# A nanobody against an antibiotic biosynthesis monooxygenase

A histidine, the only one in the site, sits on a strand of our target between an arginine and a run of hydrophobic residues, with a helical surface alongside. The target is an antibiotic biosynthesis monooxygenase from Alphaproteobacteria, possibly a single domain of it, and our binder is a nanobody. Every complex here is a model, and every binding outcome is a prediction drawn from it, with nothing measured.

Here is the target: MTLKIIVMIETKPGQRAACVEALKRLFDRLSVNPDSLNTKVLLGVDDTGVALVEEWNMTPDAFGRFMANDPAYATFEIEAGAMIAARHVLLSAGEPTWQHQG

And here is the starting nanobody: DVQLVESGGGLVQPGGSLRLSCAASGDIYLIPNMGWYRQAPGKQRELVATILRSGTAAYADSVKGRFTISRDNAKNTVYLQMNSLRPEDTAVYYCNAFVLRRDYTAHDYWGQGTLVTVSS

This is the structural model for those sequences.
């Protein structure tokens, strides 16, 4: 089952670059898991925005438990938690409700 | 929605101790991370301590050896034991939690704060 995950992060002023480096280390650690299929880190056009677009071969329940317990996330929170002003996570499973084919 | 309620603040003499508590309630599936921040008048809010669901903790340098963070995952509650308090620890202490809700969206939530005053 392919799970899509959208993460929106607002960093504290001046801390986006360091947060992105911590995110790269997080996904280096997670990439050994064969259920981690694809991850993109995108910079917002502002100075503090970061977006993640992830694909996982997991159910939403399995991912929630994985995220809450895997040591890689513990390491990330220690490294970068204080850099983050706001964070939102959306999980989506299933076919797109609409898409344009171009 | 999710609410965080802090308690345990108050007035204490230098060298004294306080224990802060924060309970999270509401639409909670899991809480990966809980922590304590503080803000003194005219200063930026700073991290004091953070603790993951696994029990792994980290502390600001200014409080290492004096403060201990712990959590009770069954109660969705985080604690901060503050020992050897100093006037510099005077601040409003805020509970923070990164909460995964039952619809699998996740947000940071903040309490309203509890005042800790350390005066000689």
């Amino acid at each position: 089952m392919t799970l899509k995950i959208i993460v929106m992060i607002e960093t504290k002023p001046g801390q986006r670059a360091a947060c992105v480096e911590a995110l790269k280390r997080l996904f280096d650690r997670l990439s050994v898991n064969p259920d981690s299929l694809n991850t993109k880190v995108l910079l917002g056009v502002d100075d503090t925005g970061v977006a993640l677009v992830e694909e996982w071969n997991m159910t939403p329940d399995a991912f929630g438990r994985f995220m809450a317990n895997d040591p890689a996330y513990a390491t990330f929170e220690i490294e970068a938690g204080a850099m983050i002003a706001a964070r939102h996570v959306l999980l989506s499973a299933g076919e797109p409700t609409w898409q344009h084919q171009g | 929605d999710v609410q965080l309620v802090e308690s345990g603040g108050g007035l204490v003499q230098p060298g004294g101790s306080l224990r802060l508590s924060c309970a999270a309630s509401g639409d909670i599936y899991l809480i990966p991370n809980m922590g304590w921040y503080r803000q003194a008048p005219g200063k930026q809010r700073e991290l004091v301590a953070t603790i993951l669901r696994s029990g792994t903790a980290a502390y600001a340098d200014s409080v290492k050896g004096r403060f201990t963070i712990s959590r009770d995952n069954a109660k969705n509650t985080v604690y901060l034991q503050m020992n050897s308090l100093r006037p510099e620890d005077t601040a409003v202490y805020y509970c923070n939690a990164f909460v995964l809700r039952r619809d699998y969206t996740a947000h940071d939530y903040w309490g309203q704060g509890t005042l800790v005053t350390v005066s000689s």

We number sequentially along each chain, without an antibody numbering scheme. At the start, the binder's CDR1 and CDR2 loops lie on the target's helical surface, between Asp61 and Ile78. CDR3 follows the strand that carries that histidine, His88, and the binder's Asp108 forms a salt bridge with the target's Arg87. Each candidate carries one mutation and is compared with the template, the best design so far.

## Asparagine 33 to arginine

We begin in CDR1 with asparagine 33 to arginine, and the candidate ranks far higher. The asparagine only grazes the target's Glu77. Arginine is long enough to lie against that glutamate and form a salt bridge, while the binder's Thr50 and Thr56 gain packing on the target's Ala74 and Pro71. The charge pair probably outweighs the cost of approaching the target's positive Arg87. This becomes our template.

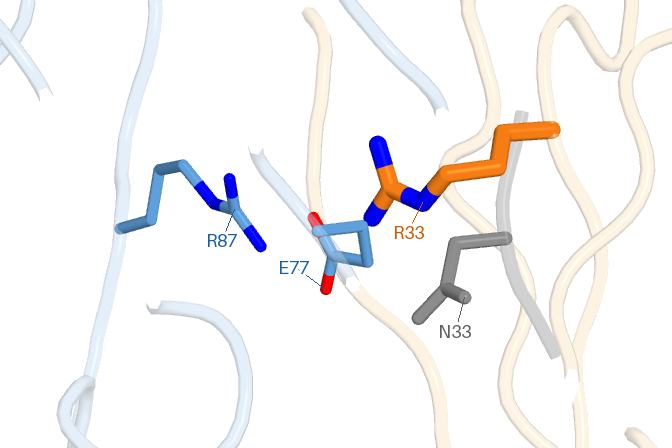
Asparagine 33 to arginine near Glu77 and Arg87, with the old side chain in gray, the new one in orange and target residues in blue. These views use one predicted model apiece and draw its polar contacts as dashes; only those that persist from model to model count as bonds in the text.

## Arginine 53 to lysine

In CDR2, arginine 53 to lysine leaves the ranking essentially unchanged. Both residues pack on the target's Ala68 and hydrogen-bond to it backbone to backbone. That bond uses no side-chain atoms, which may be why either long, positive residue serves. We keep the arginine.

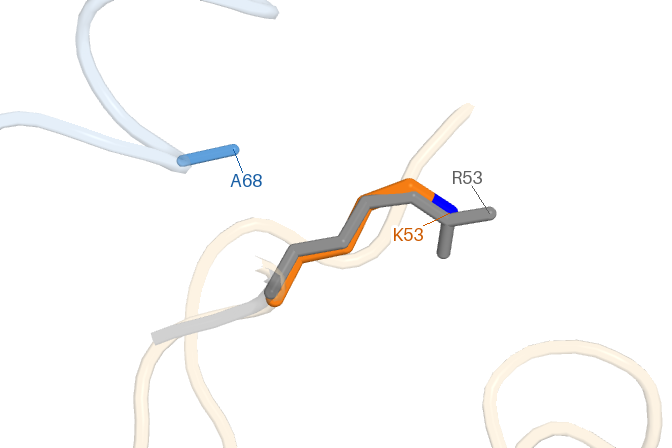
Arginine 53 to lysine beside the target's Ala68.

## Alanine 106 to aspartate

Alanine 106 to aspartate, in CDR3, is computed to be strongly unfavorable. The alanine packs on the target's Val89 and shares a backbone hydrogen bond with it, whereas aspartate hardly reaches the valine. The binder also loses the hydrogen bonds from Arg53 to Ala68 and from His107 to His88, and Thr56 leaves Pro71. A carboxylate is costly to bury, and it plausibly pushes the loop off this hydrophobic stretch.

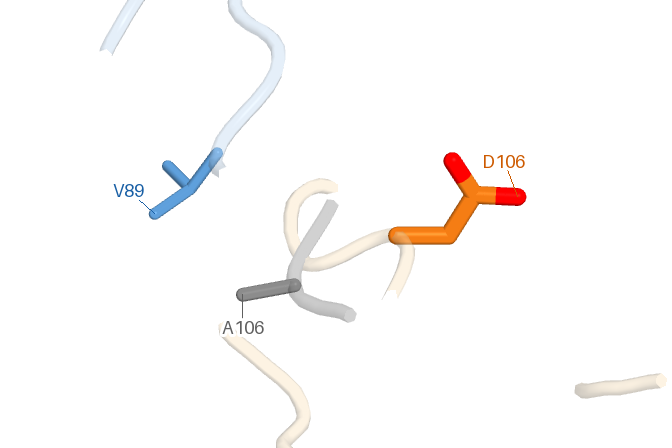
Alanine 106 to aspartate next to the target's Val89.

## Tyrosine 59 to methionine

With tyrosine 59 to methionine, in CDR2, the candidate ranks about level with the template. Either side chain merely brushes the target's Ile78, so the position seems peripheral. The binder's Tyr37 gains a hydrogen bond to the backbone of Gly81, and its Leu52 loses contact with Asn69. The template stays as it is.

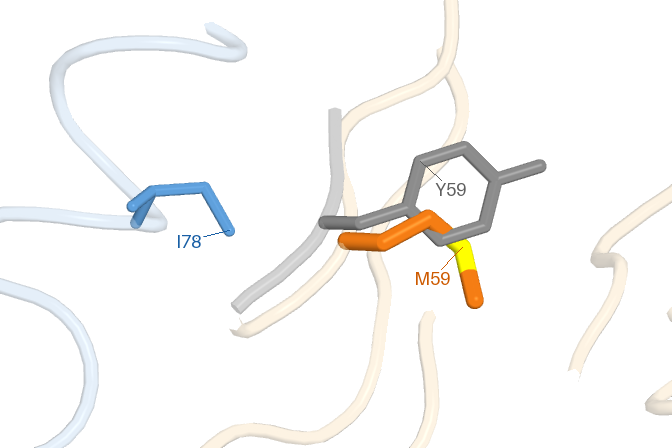
Tyrosine 59 to methionine near the target's Ile78.

## Alanine 58 to isoleucine

One position back, alanine 58 to isoleucine ranks much lower. Alanine packs on the target's Ile78, and isoleucine extends that contact to Ala74 and Thr75. But the binder's Thr50 now loses its own packing on Ile78. The branched side chain may crowd a surface that already fits, so touching more of the target need not help.

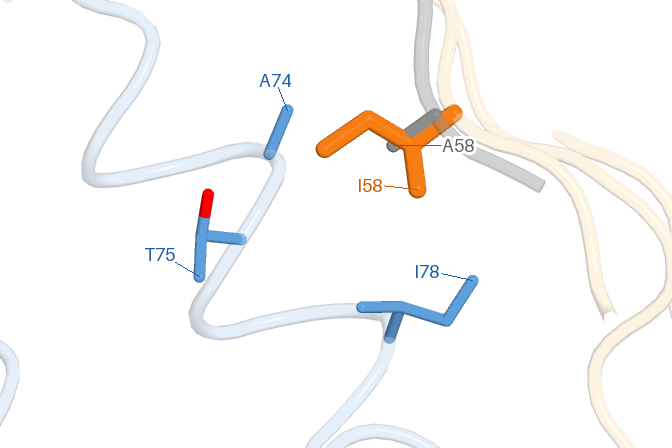
Alanine 58 to isoleucine with the target's Ala74, Thr75 and Ile78.

## Histidine 107 to serine

Back in CDR3, histidine 107 to serine is computed to be favorable. The binder's histidine packs on the target's His88 and hydrogen-bonds to it, while serine keeps only the packing. Losing a bond does not explain a gain, though a smaller residue may sit more comfortably against the strand. We carry Ser107 forward with Arg33.

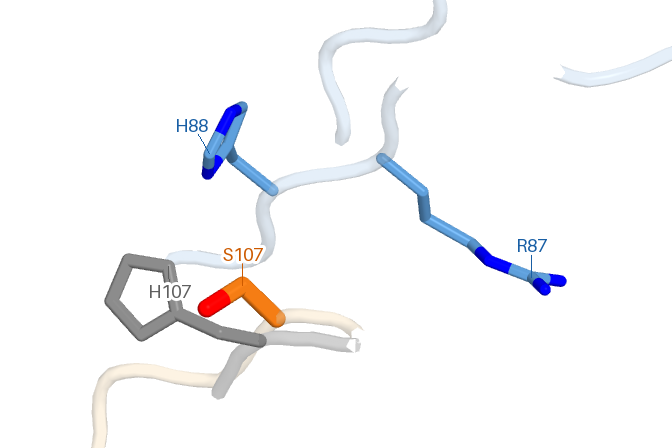
Histidine 107 to serine opposite the target's Arg87 and His88.

## Serine 54 to threonine

Serine 54 to threonine, in CDR2, ranks far below the template. Both residues pack on the target's Asn69. Threonine still hydrogen-bonds to the backbone of Ala68, but serine's backbone-to-backbone bond is gone. Perhaps the added methyl group shifts the loop, at a cost that renewed packing of the binder's Ala106 on Val89 cannot repay.

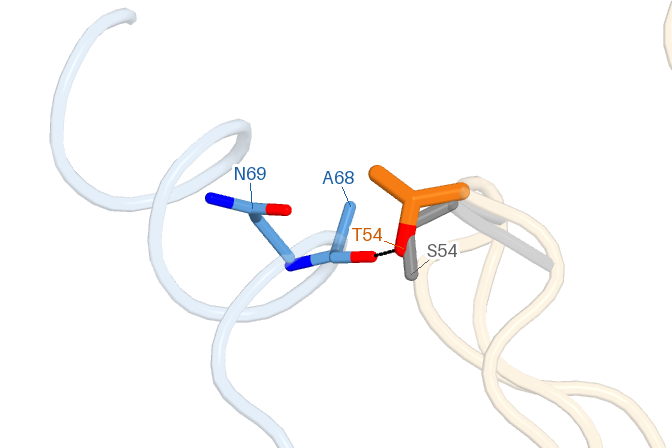
Serine 54 to threonine beside the target's Ala68 and Asn69.

## Arginine 33 to tyrosine

Returning to CDR1, we find arginine 33 to tyrosine computed to be highly unfavorable. Tyrosine packs on the target's Met67 and Glu77, and hydrogen-bonds to Glu77 and Arg87. The binder's Asp108 no longer sits close to the like-charged Glu77, and Ser107 trades packing on His88 for a hydrogen bond. That sounds attractive, yet the salt bridge is gone, as is the bond from the binder's Tyr37 to Glu77. Neutral hydrogen bonds apparently cannot replace the charge pair.

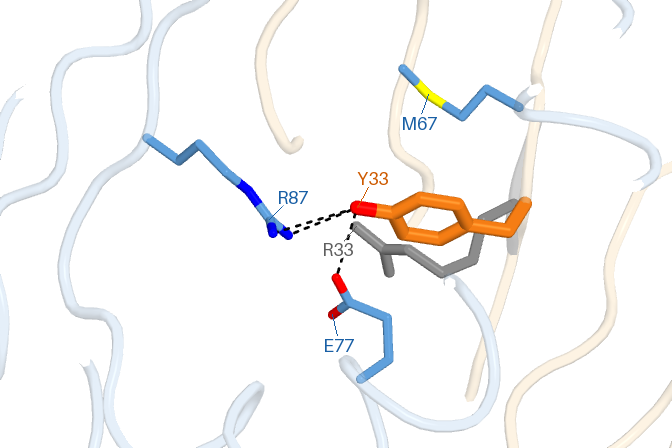
Arginine 33 to tyrosine among the target's Met67, Glu77 and Arg87.

## Arginine 33 to phenylalanine

Arginine 33 to phenylalanine ranks lower than the template. The ring packs on the target's Glu77 but offers it no polar partner. Again the salt bridge and the Tyr37 bond disappear, along with the close approach of Asp108 to Glu77. The missing charge is the likely common cause, although the contacts do not tell us why phenylalanine suffers less than tyrosine.

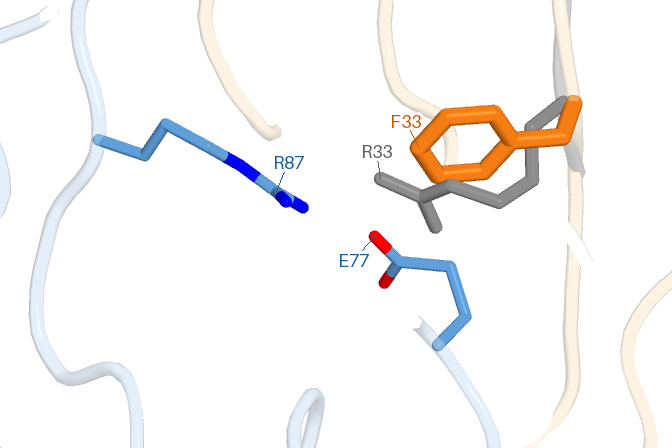
Arginine 33 to phenylalanine near the target's Glu77 and Arg87.

## Threonine 105 to serine

For threonine 105 to serine, in CDR3, the computed effect is very unfavorable. Threonine only skims the target's Val89 and Leu90, and serine makes no lasting contact. Look at the binder's neighboring residues, though: Tyr104 loses its backbone bond and packing with Leu91, and Ser107 comes off His88. Branched residues such as threonine favor an extended backbone, so this one may hold the loop in shape along the strand.

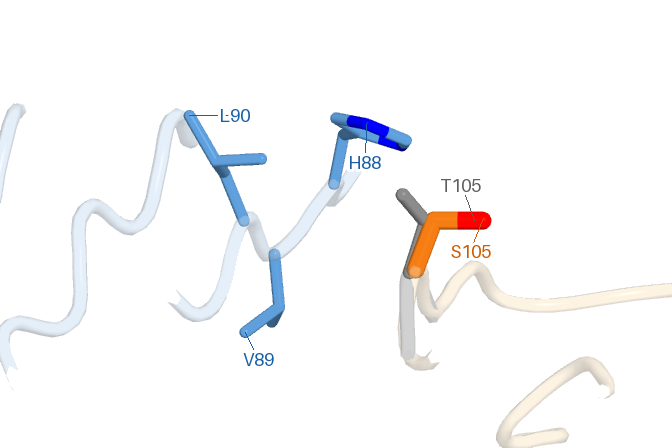
Threonine 105 to serine alongside the target's His88, Val89 and Leu90.

## Tyrosine 29 to arginine

In CDR1, tyrosine 29 to arginine ranks higher. The tyrosine hydrogen-bonds to the target's Asp61, and arginine turns that contact into a salt bridge. The binder's Tyr104 also gains packing on Asp61. A positive partner for an acidic side chain again looks like the reason, and Arg29 joins Arg33 and Ser107 in the template.

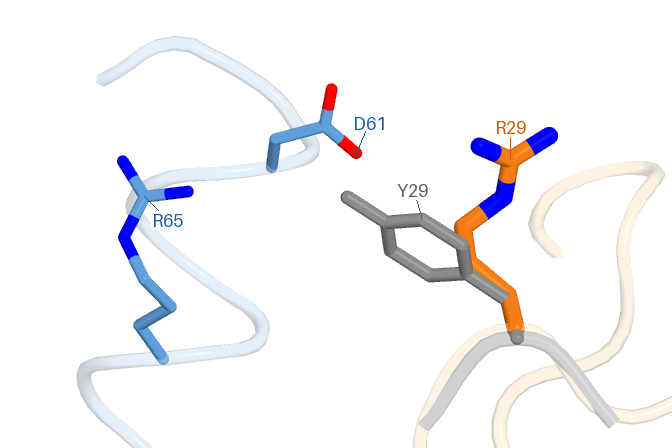
Tyrosine 29 to arginine near the target's Asp61 and Arg65.

## Leucine 52 to proline

Leucine 52 to proline, in CDR2, drops far down the ranking. Leucine packs on the target's Ala68, Asn69 and Ala74, while proline only brushes the two alanines. The binder's Thr50 loses Ala74 and Glu77, and Ser54 loses its backbone bond to Ala68, though Ala106 gains packing on Val89. Short and rigid, proline probably both underfills the space and distorts the loop.

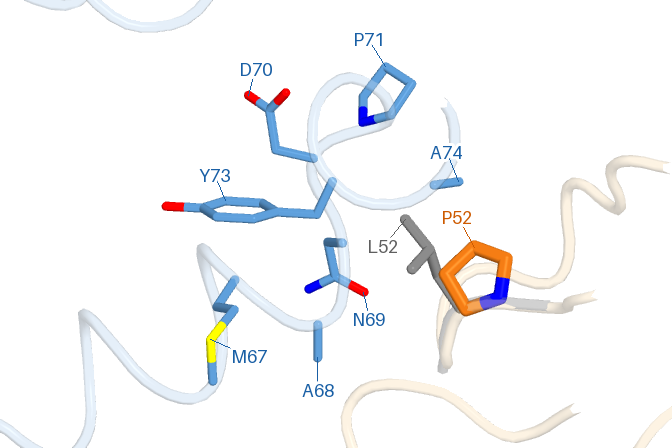
Leucine 52 to proline against the target's Ala68, Asn69, Ala74 and their neighbors.

## Serine 107 to tyrosine

The computed result for serine 107 to tyrosine, in CDR3, is unfavorable. Tyrosine keeps the packing on the target's His88 and adds a hydrogen bond, and the binder's Ala106 gains packing on Val89. These contacts alone would not predict a loss. Still, both histidine and tyrosine bond to His88 and trail serine, which suggests that small size matters more here.

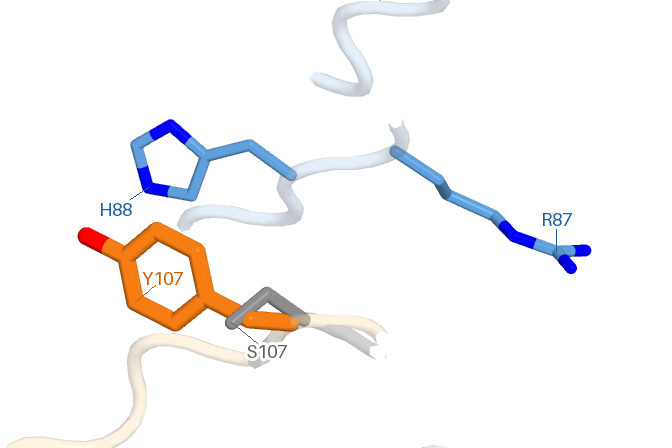
Serine 107 to tyrosine opposite the target's Arg87 and His88.

## Phenylalanine 98 to tryptophan

Also in CDR3, phenylalanine 98 to tryptophan ranks much lower. Phenylalanine packs on the target's Met67, Arg87 and Val89, bridging helix and strand. Tryptophan loses Arg87, the binder's Tyr104 loses its backbone bond to Leu91, and the binder's Arg45 comes near the target's like-charged Lys12. The larger ring seems to unsettle the way the nanobody sits.

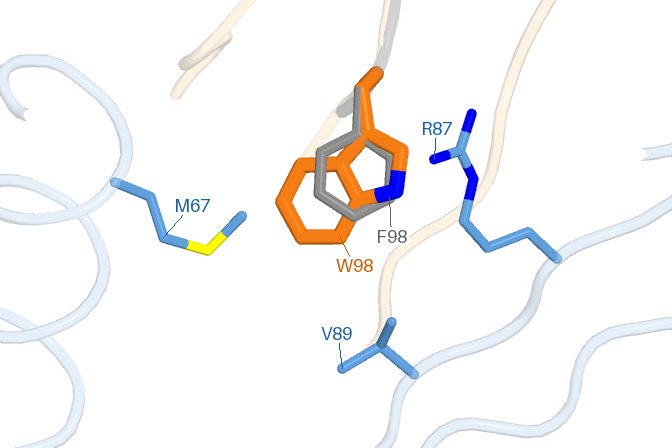
Phenylalanine 98 to tryptophan among the target's Met67, Arg87 and Val89.

## Arginine 33 to tyrosine, with Arg29 present

On the template that now carries Arg29, arginine 33 to tyrosine is computed to be strongly unfavorable again. Tyrosine packs on the target's Glu77 and hydrogen-bonds to it and to Arg87, but the salt bridge is lost. The binder's Ser54 also loses a hydrogen bond to the backbone of Ala68. The charge pair at Asp61 does not appear to make the one at Glu77 dispensable.

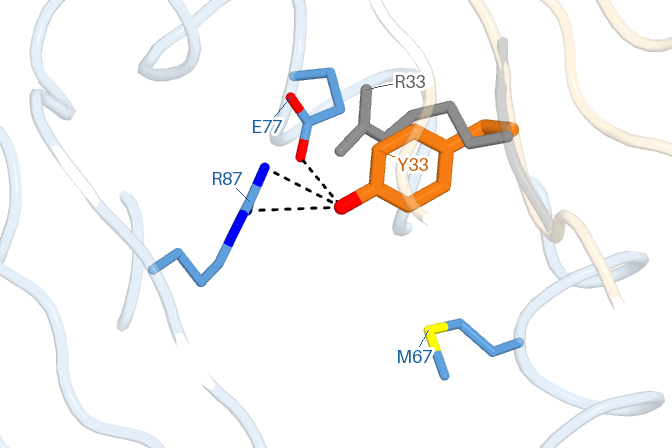
Arginine 33 to tyrosine in the Arg29 template, with the target's Met67, Glu77 and Arg87.

## Leucine 52 to histidine

In CDR2, leucine 52 to histidine ranks far lower. Histidine keeps leucine's packing partners on the target, adds Tyr73, and hydrogen-bonds to the backbones of Met67 and Ala68. The binder's Leu30, Thr56 and Thr105 gain packing too. However, its Pro32 leaves Met67, and its Tyr37 leaves Gly81 and Ala82. Taken with proline, this suggests a space suited to leucine's shape and hydrophobicity, where a polar ring shifts the wider interface.

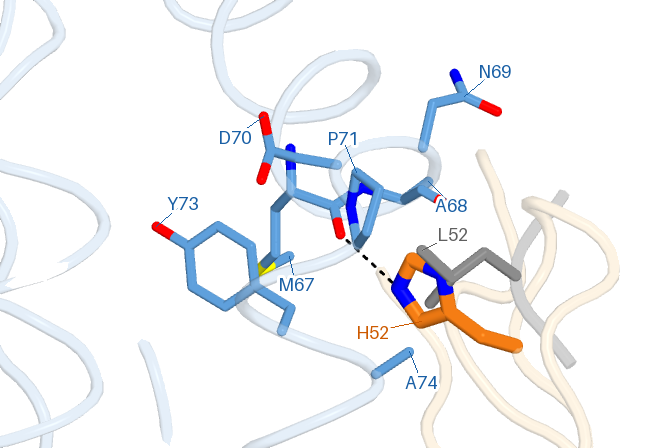
Leucine 52 to histidine with the target's Met67, Ala68, Asn69, Tyr73 and Ala74.

## Alanine 106 to tyrosine

Alanine 106 to tyrosine, in CDR3, is computed to be unfavorable. The ring packs on the target's Met67, Val89 and Leu91, but alanine's backbone bond to Val89 is lost. The binder's Phe98 comes off Arg87 and Val89, and Leu52 off Asn69, while Ala58 gains Ala74. Tyrosine and aspartate both break the same backbone bond, so a small side chain is probably what lets the chains approach.

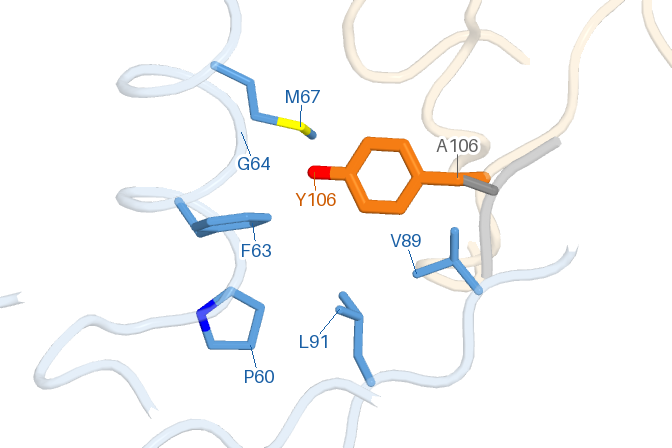
Alanine 106 to tyrosine near the target's Met67, Val89 and Leu91.

## The design we end with

The best design combines asparagine 33 to arginine, histidine 107 to serine and tyrosine 29 to arginine. It ranks far above the start, and its interface is predicted with confidence.

Here is its sequence: DVQLVESGGGLVQPGGSLRLSCAASGDIRLIPRMGWYRQAPGKQRELVATILRSGTAAYADSVKGRFTISRDNAKNTVYLQMNSLRPEDTAVYYCNAFVLRRDYTASDYWGQGTLVTVSS

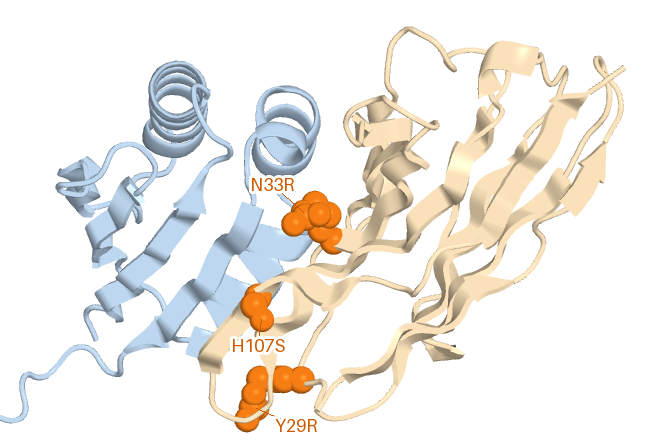
The whole final complex, with the target in pale blue, the binder in pale orange and the side chains that differ from the start as orange spheres.

## What this target asks of a binder

The predictions favor positive partners for the target's acidic helix residues: binder Arg33 for Glu77, the largest gain, and Arg29 for Asp61. The binder's Asp108 supplies the opposite charge for Arg87.

On the helical surface, they favor a snug CDR2, with hydrophobic Leu52 on Ala68 and Ala74, small Ala58 beside Thr50 on Ile78, and Ser54 bonded to the backbone of Ala68. The framework's Tyr37 adds a hydrogen bond to Glu77. Position 53 tolerates lysine, and position 59 methionine.

Along the strand, they favor backbone pairing of the binder's Tyr104 with Leu91 and Ala106 with Val89, with branched Thr105 between them, small Ser107 against His88, and Phe98 spanning helix and strand.

They disfavor aromatic rings in place of Arg33, proline or histidine at 52, a negative charge at 106, and the loss of threonine's methyl group at 105. They also disfavor the larger residues tried at 54, 58, 98, 106 and 107, even when those bring new contacts.